Scientist: The target is large ribosomal subunit protein bL27: MATKKSGGSSSNGRDSRGRRLGVKKFGSELVIPGNIIIRQRGTRYHPGRNVGMGKDHTIFSKIAGVVCFRKRTGGKVFVDVVPQSCLSSV

The starting design is an 87-residue minibinder: DEFERLMAINAKKQAKLNEAVDEAYEKRKKSKKVRKKARKKAKKRYKELAKASKKFYNFLKKQPKYKIEAESAKIYLEWILEDLKAQ

Predicted structure:
């Protein structure tokens, strides 16, 4: 049996970049500027308010605050960071 | 206070999941047996996080002052359950 692999792309190790993918901060978790919230290969999750996305699609916080997830029409999930000044009551 | 206690538990479970995911990645070039064992560990951590996240969500949704936090926690829980199903 010819196991004709689609191995023409030896870098089918999309995971060869040394990145550890997945969610790194849970909802309601406190973050500071530069904290990584999500590592992903594509835009499975999208940056929202006060959140940036790097060239490698890493989602990170731009400010100090609390991680908040929201879903938009079409099922896309956006990640926001709510400023601490809005949450100082706790 | 119960909010902070549950939040601390969830943060610990998230950290444990992070460790297991990192381990699975570090062992990606090892034997199939080693890789499979590492992925099983990560799946276990996903299950633990999902359980803790559900408890946190249930606590939050009972409290009107946490309405926004409850909605965010629900989305996070759905996401974790999706990832667990994909394991």

Where do they meet?

Colleague: Three binder helices face target loops, including R19 to G27, R44 and Y45, and strands including V66 to K71. Every structure and binding effect we discuss is computed, not measured. Each round modifies the baseline, the best design so far.

Scientist: Binder D22 forms salt bridges with target R20 and K24. Is D22E worse at binding than the baseline?

Colleague: Yes, it's predicted to be worse. Its pose is uncertain, but the longer side chain may misplace the charge.

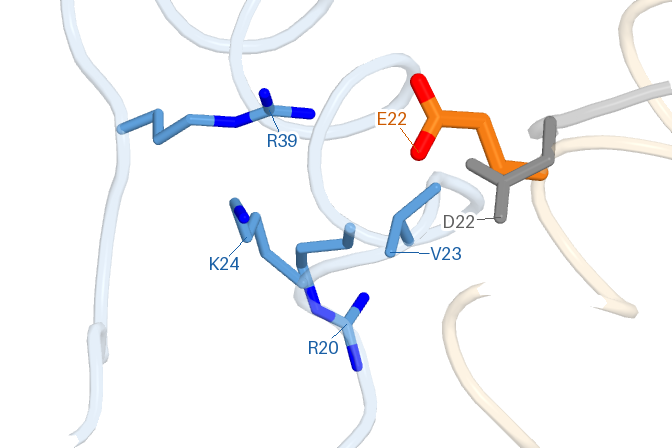
D22E, with the old side chain gray, the new one orange, and target R20 and K24 blue. The close-ups each come from a single predicted structure, whose polar contacts are dashed; only those that persist from model to model count as bonds in the text.

Scientist: Binder S72 touches target C68 and hydrogen-bonds to F69's backbone; binder Y76 contacts target V23, F26 and F69. Imagine S72V with Y76L. How would affinity compare?

Colleague: Predicted affinity is lower, with no reliable pose. Valine lacks serine's hydroxyl and leucine lacks tyrosine's ring; either could matter.

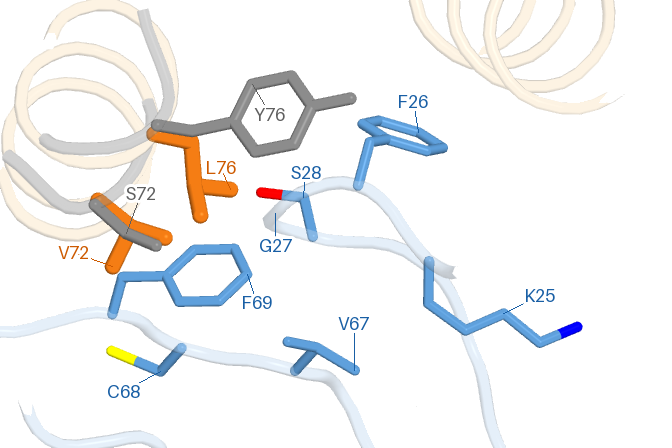
S72V and Y76L overlaid on the earlier pose, near target F26, C68 and F69.

Scientist: Binder Q14 hydrogen-bonds to target V23's backbone, and binder D83 pairs with target R44. How would Q14S with D83E change engagement?

Colleague: They weaken modelled engagement, and placement is unclear. Serine may fall short of that backbone, though D83E could contribute.

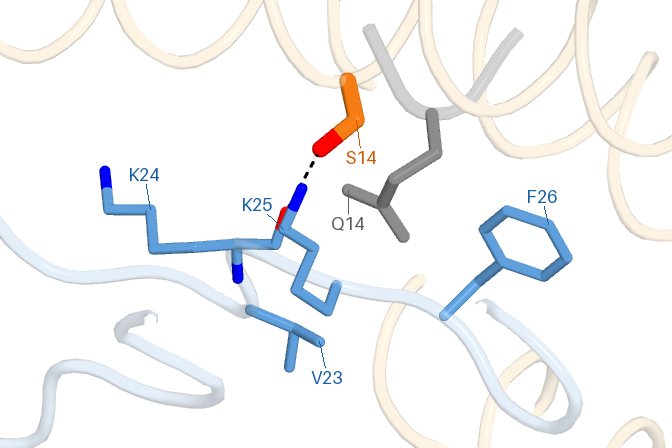
Q14S beside target V23, K24 and K25.

Scientist: Binder W79 contacts target V23, I38, Y45 and F69, hydrogen-bonding to Y45. Is W79I worse?

Colleague: No, it's predicted to bind far better and becomes the baseline. Isoleucine keeps target V23, Y45 and F69 without the hydrogen bond. This hydrophobic patch probably suits its compact shape.

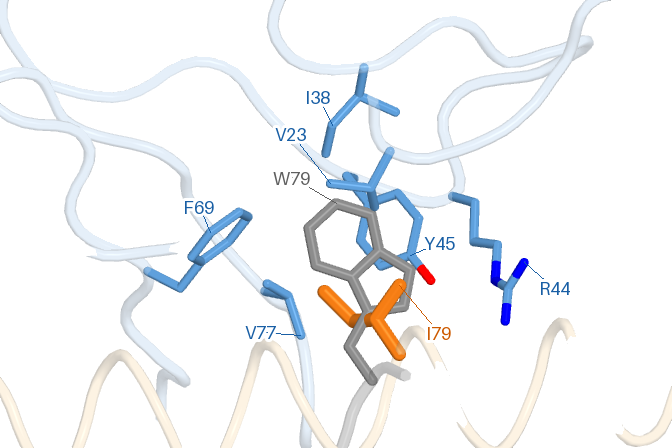
W79I among target V23, I38, Y45 and F69.

Scientist: Binder E26 grazes target R20, and binder Y46 grazes target L21. Imagine E26D with Y46P. Where does affinity go?

Colleague: Lower, by prediction. Neither new residue holds a target contact. Proline may disrupt helix 2, but its effect isn't isolated.

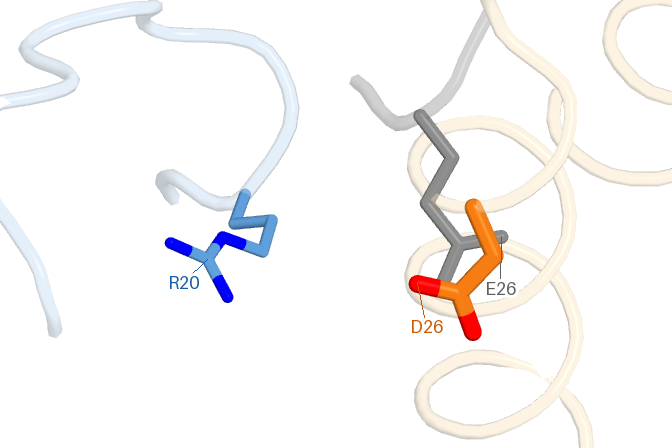
E26D near target R20.

Scientist: Binder I75 lies against target F69, R70, K71 and V77, and binder Y76 against target V23, F26 and F69. What would I75Y with Y76F do to engagement?

Colleague: They greatly weaken it in the model. Binder Y75 loses target V77, while binder F76 adds target G27. Binder S72 shifts its contacts, and binder I79 loses target V23. The bulkier tyrosine might unsettle helix 3, though either swap could be responsible.

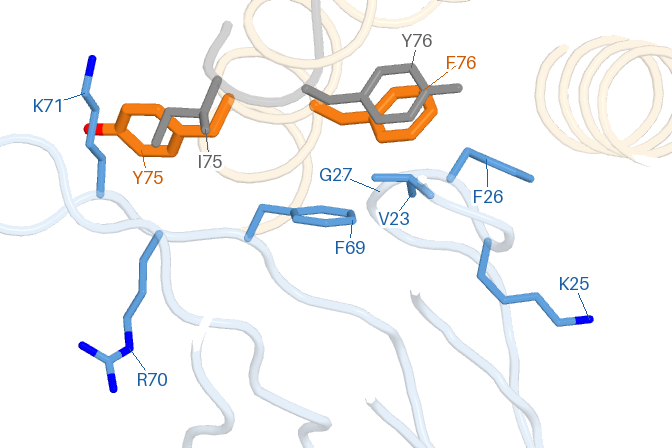
I75Y and Y76F with target V23, F26, F69 and K71.

Scientist: Binder I79 sits against target V23, Y45 and F69. Is I79Q worse?

Colleague: Yes, predicted binding is far worse. Glutamine hydrogen-bonds to target R44 and Y45 but leaves V23 and F69. Those bonds apparently can't replace the hydrophobic packing.

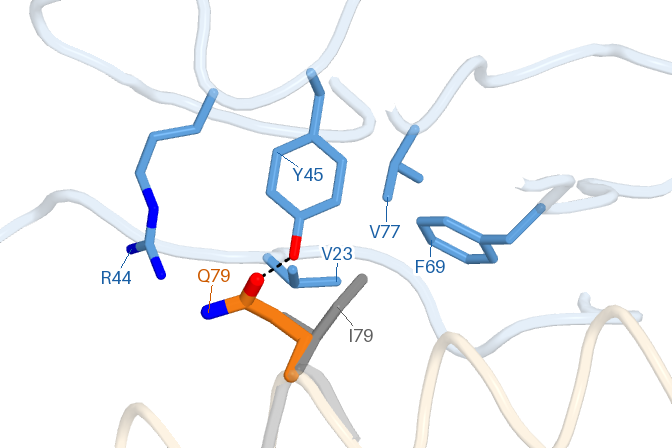
I79Q among target V23, R44, Y45 and F69.

Scientist: Binder Q14 bonds to target V23's backbone and touches K24 and K25; binder E78 pairs with target K71. Suppose we make Q14I and E78Q. How does affinity compare?

Colleague: It's expected to be much lower. Isoleucine retains only target K24, and glutamine merely brushes target K71. Losing the hydrogen bond, the salt bridge or both is the likely cause.

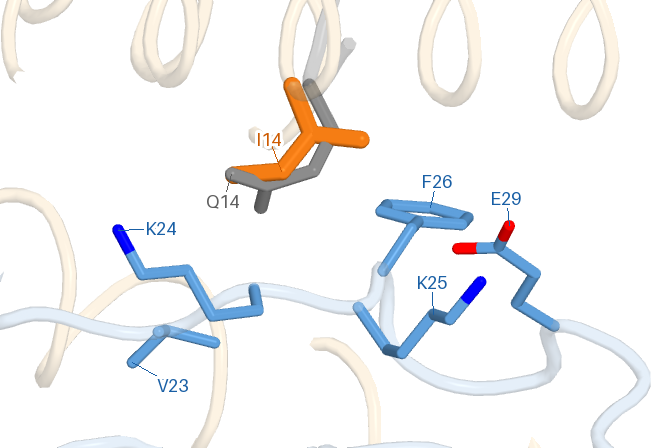
Q14I beside target V23, K24 and K25.

Scientist: Back to binder I79, on target V23, Y45 and F69. How would I79L change engagement?

Colleague: It weakens predicted engagement. Leucine touches the same residues, so the contacts don't explain it. Perhaps isoleucine's branching near the backbone fits better.

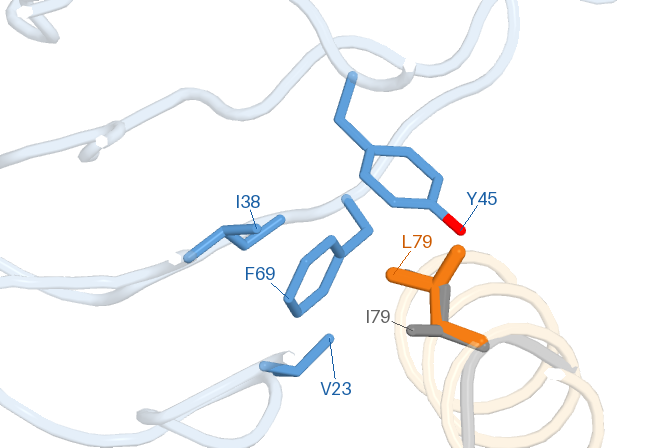
I79L near target V23, Y45 and F69, with the old binder overlaid on the new pose.

Scientist: Binder D22 pairs with target R20, and binder Y25 leans on target R19 and R20. Is D22Y with Y25L worse?

Colleague: Yes, far worse in the prediction, without a dependable pose. An acid and an aromatic ring both suit arginine, so replacing either may hurt.

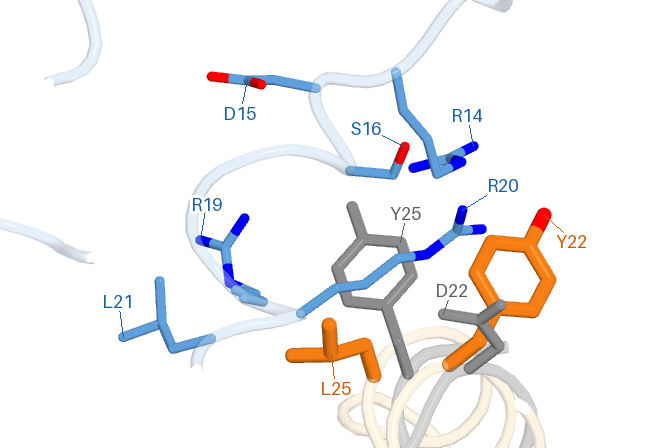
D22Y and Y25L overlaid on the earlier pose, near target R19 and R20.

Scientist: Binder F3 has no lasting target contact, while binder Q14 bonds to target V23's backbone. Imagine F3D with Q14M. What happens to affinity?

Colleague: Computed affinity falls sharply, and the pose is unresolved. Methionine can't donate glutamine's hydrogen bond, and aspartate might destabilize helix 1.

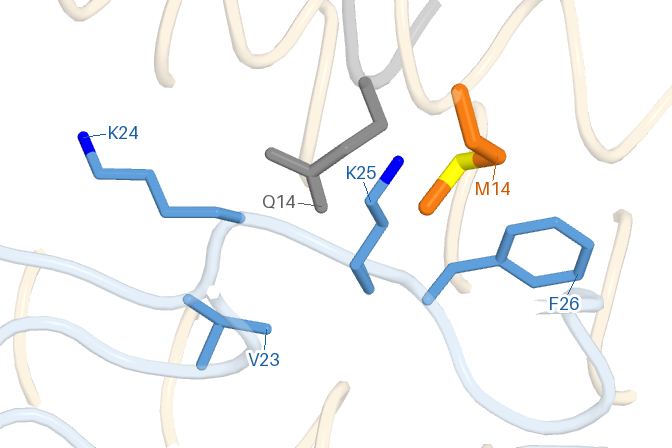
Q14M overlaid on the earlier pose, beside target V23, K24 and K25.

Scientist: Binder A11 touches target F26, and binder N18 hydrogen-bonds to target K24's backbone. How would A11D with N18D affect engagement?

Colleague: They're predicted to weaken it greatly, leaving placement uncertain. A charge beside target F26 may be costly, and aspartate lacks asparagine's hydrogen-bond donor.

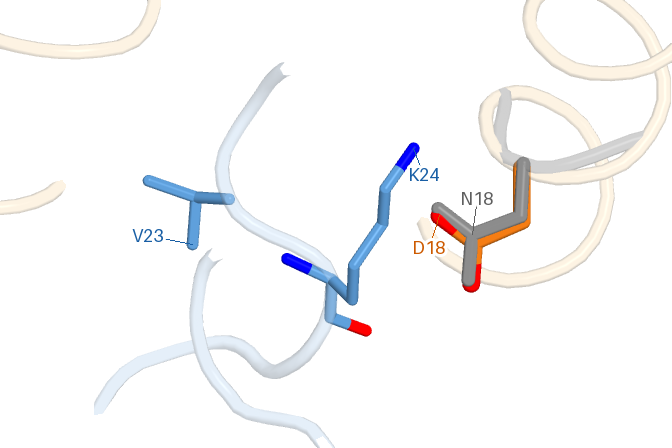
N18D overlaid on the earlier pose, near target V23 and K24.

Scientist: Binder D1 makes no stable contact, and binder M7 rests on target F26 and S28. Is D1S with M7R worse?

Colleague: No, predicted binding is far better, and both swaps join the baseline. Serine stays unengaged, arginine adds target L30, and binder A11 gains target E29. Arginine's reach may extend the interface, though neither swap is assessed alone.

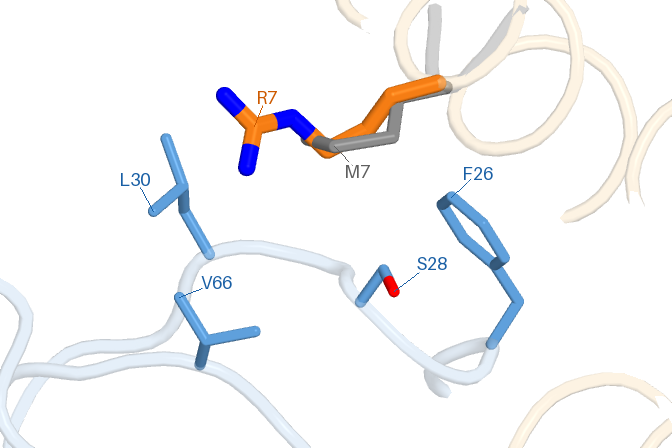
M7R with target F26, S28 and L30.

Scientist: Binder A11 now touches target F26 and E29, while binder L49 has no steady partner. Picture A11S with L49K. How would affinity compare?

Colleague: It's predicted to be higher, so both carry forward. Serine only skims those residues, but lysine reaches target F26. Binder Q14 also gains that ring, and binder R7 hydrogen-bonds to target S28's backbone. Fuller packing around the ring may explain the pair's gain.

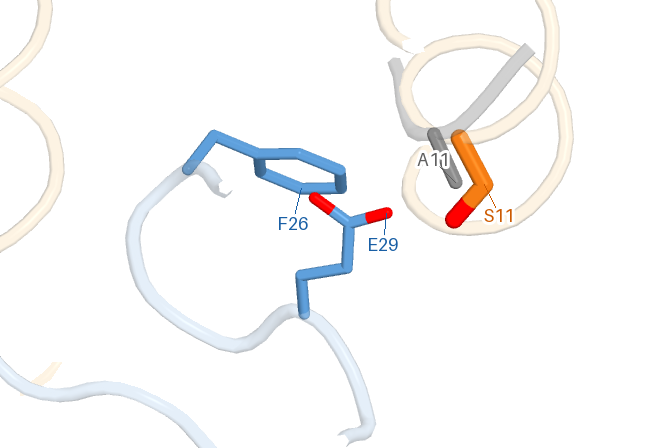
A11S beside target F26 and E29.

Scientist: Binder S72 nestles against target C68 and F69, bonding to the latter's backbone. How would S72M change engagement?

Colleague: Modelled engagement is much weaker. Methionine touches target S28 and C68 but loses F69, and binder K49 loses target F26. This spot probably needs a small hydrogen-bonding residue.

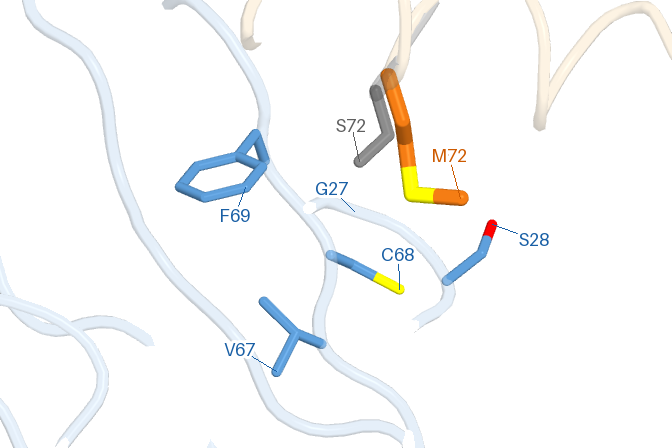
S72M among target S28, C68 and F69.

Scientist: Binder N18 touches target K24 and bonds to its backbone. Is N18H worse?

Colleague: No, predicted binding is comparable, so the baseline stays. Histidine preserves those interactions. Binder Y76 gains target K25, while binder Q14 loses its target V23 bond and K24 contact, and binder Y25 loses target G18. These shifts may offset each other.

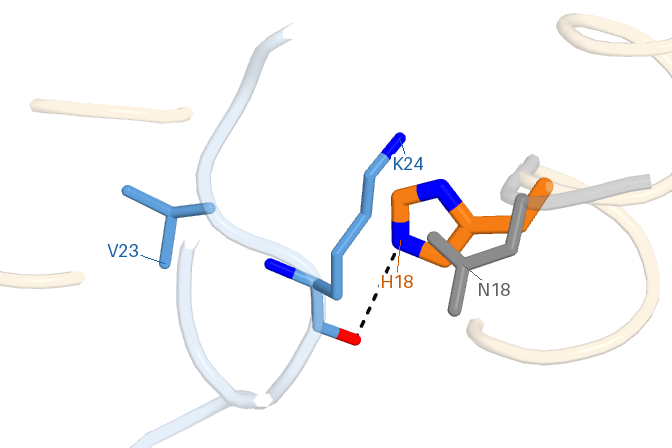
N18H near target V23 and K24.

Scientist: Which design ranks best overall?

Colleague: The one carrying D1S, M7R, A11S, L49K and W79I, with a confidently modelled interface and far better predicted binding than the start: SEFERLRAINSKKQAKLNEAVDEAYEKRKKSKKVRKKARKKAKKRYKEKAKASKKFYNFLKKQPKYKIEAESAKIYLEIILEDLKAQ

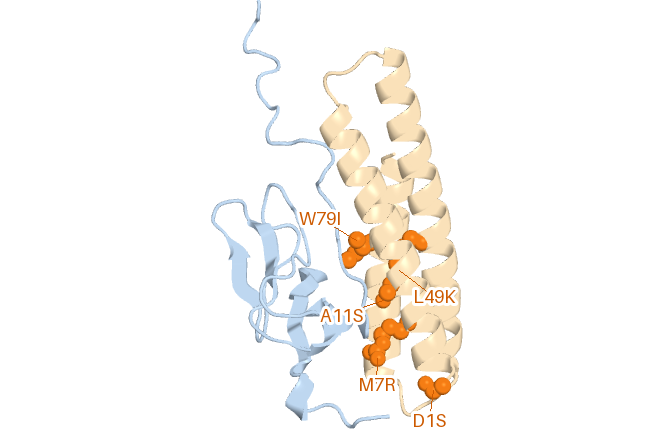
The final complex, with the target pale blue, the binder pale orange and side chains differing from the start as orange spheres.

Scientist: What does this target want from a binder?

Colleague: On binder helix 3, the predictions favor isoleucine at 79 against target V23 and Y45, ahead of tryptophan, leucine or glutamine, and a small serine at 72 for target F69's backbone. Single swaps support both.

Paired swaps give less certain support to hydrophobic I75 and Y76 on the binder, and to its long R7 and K49 side chains around target F26. The predictions also favor hydrogen-bond donors for the target backbone: glutamine at binder 14, and asparagine or histidine at 18. Binder D22 and Y25 suit the target's arginine-rich loop, while binder E78 and E82 pair with target K71 and R44.

They disfavor bulk at binder 72 and a longer acid at 22, and, more tentatively, losing those donors or putting proline inside a helix.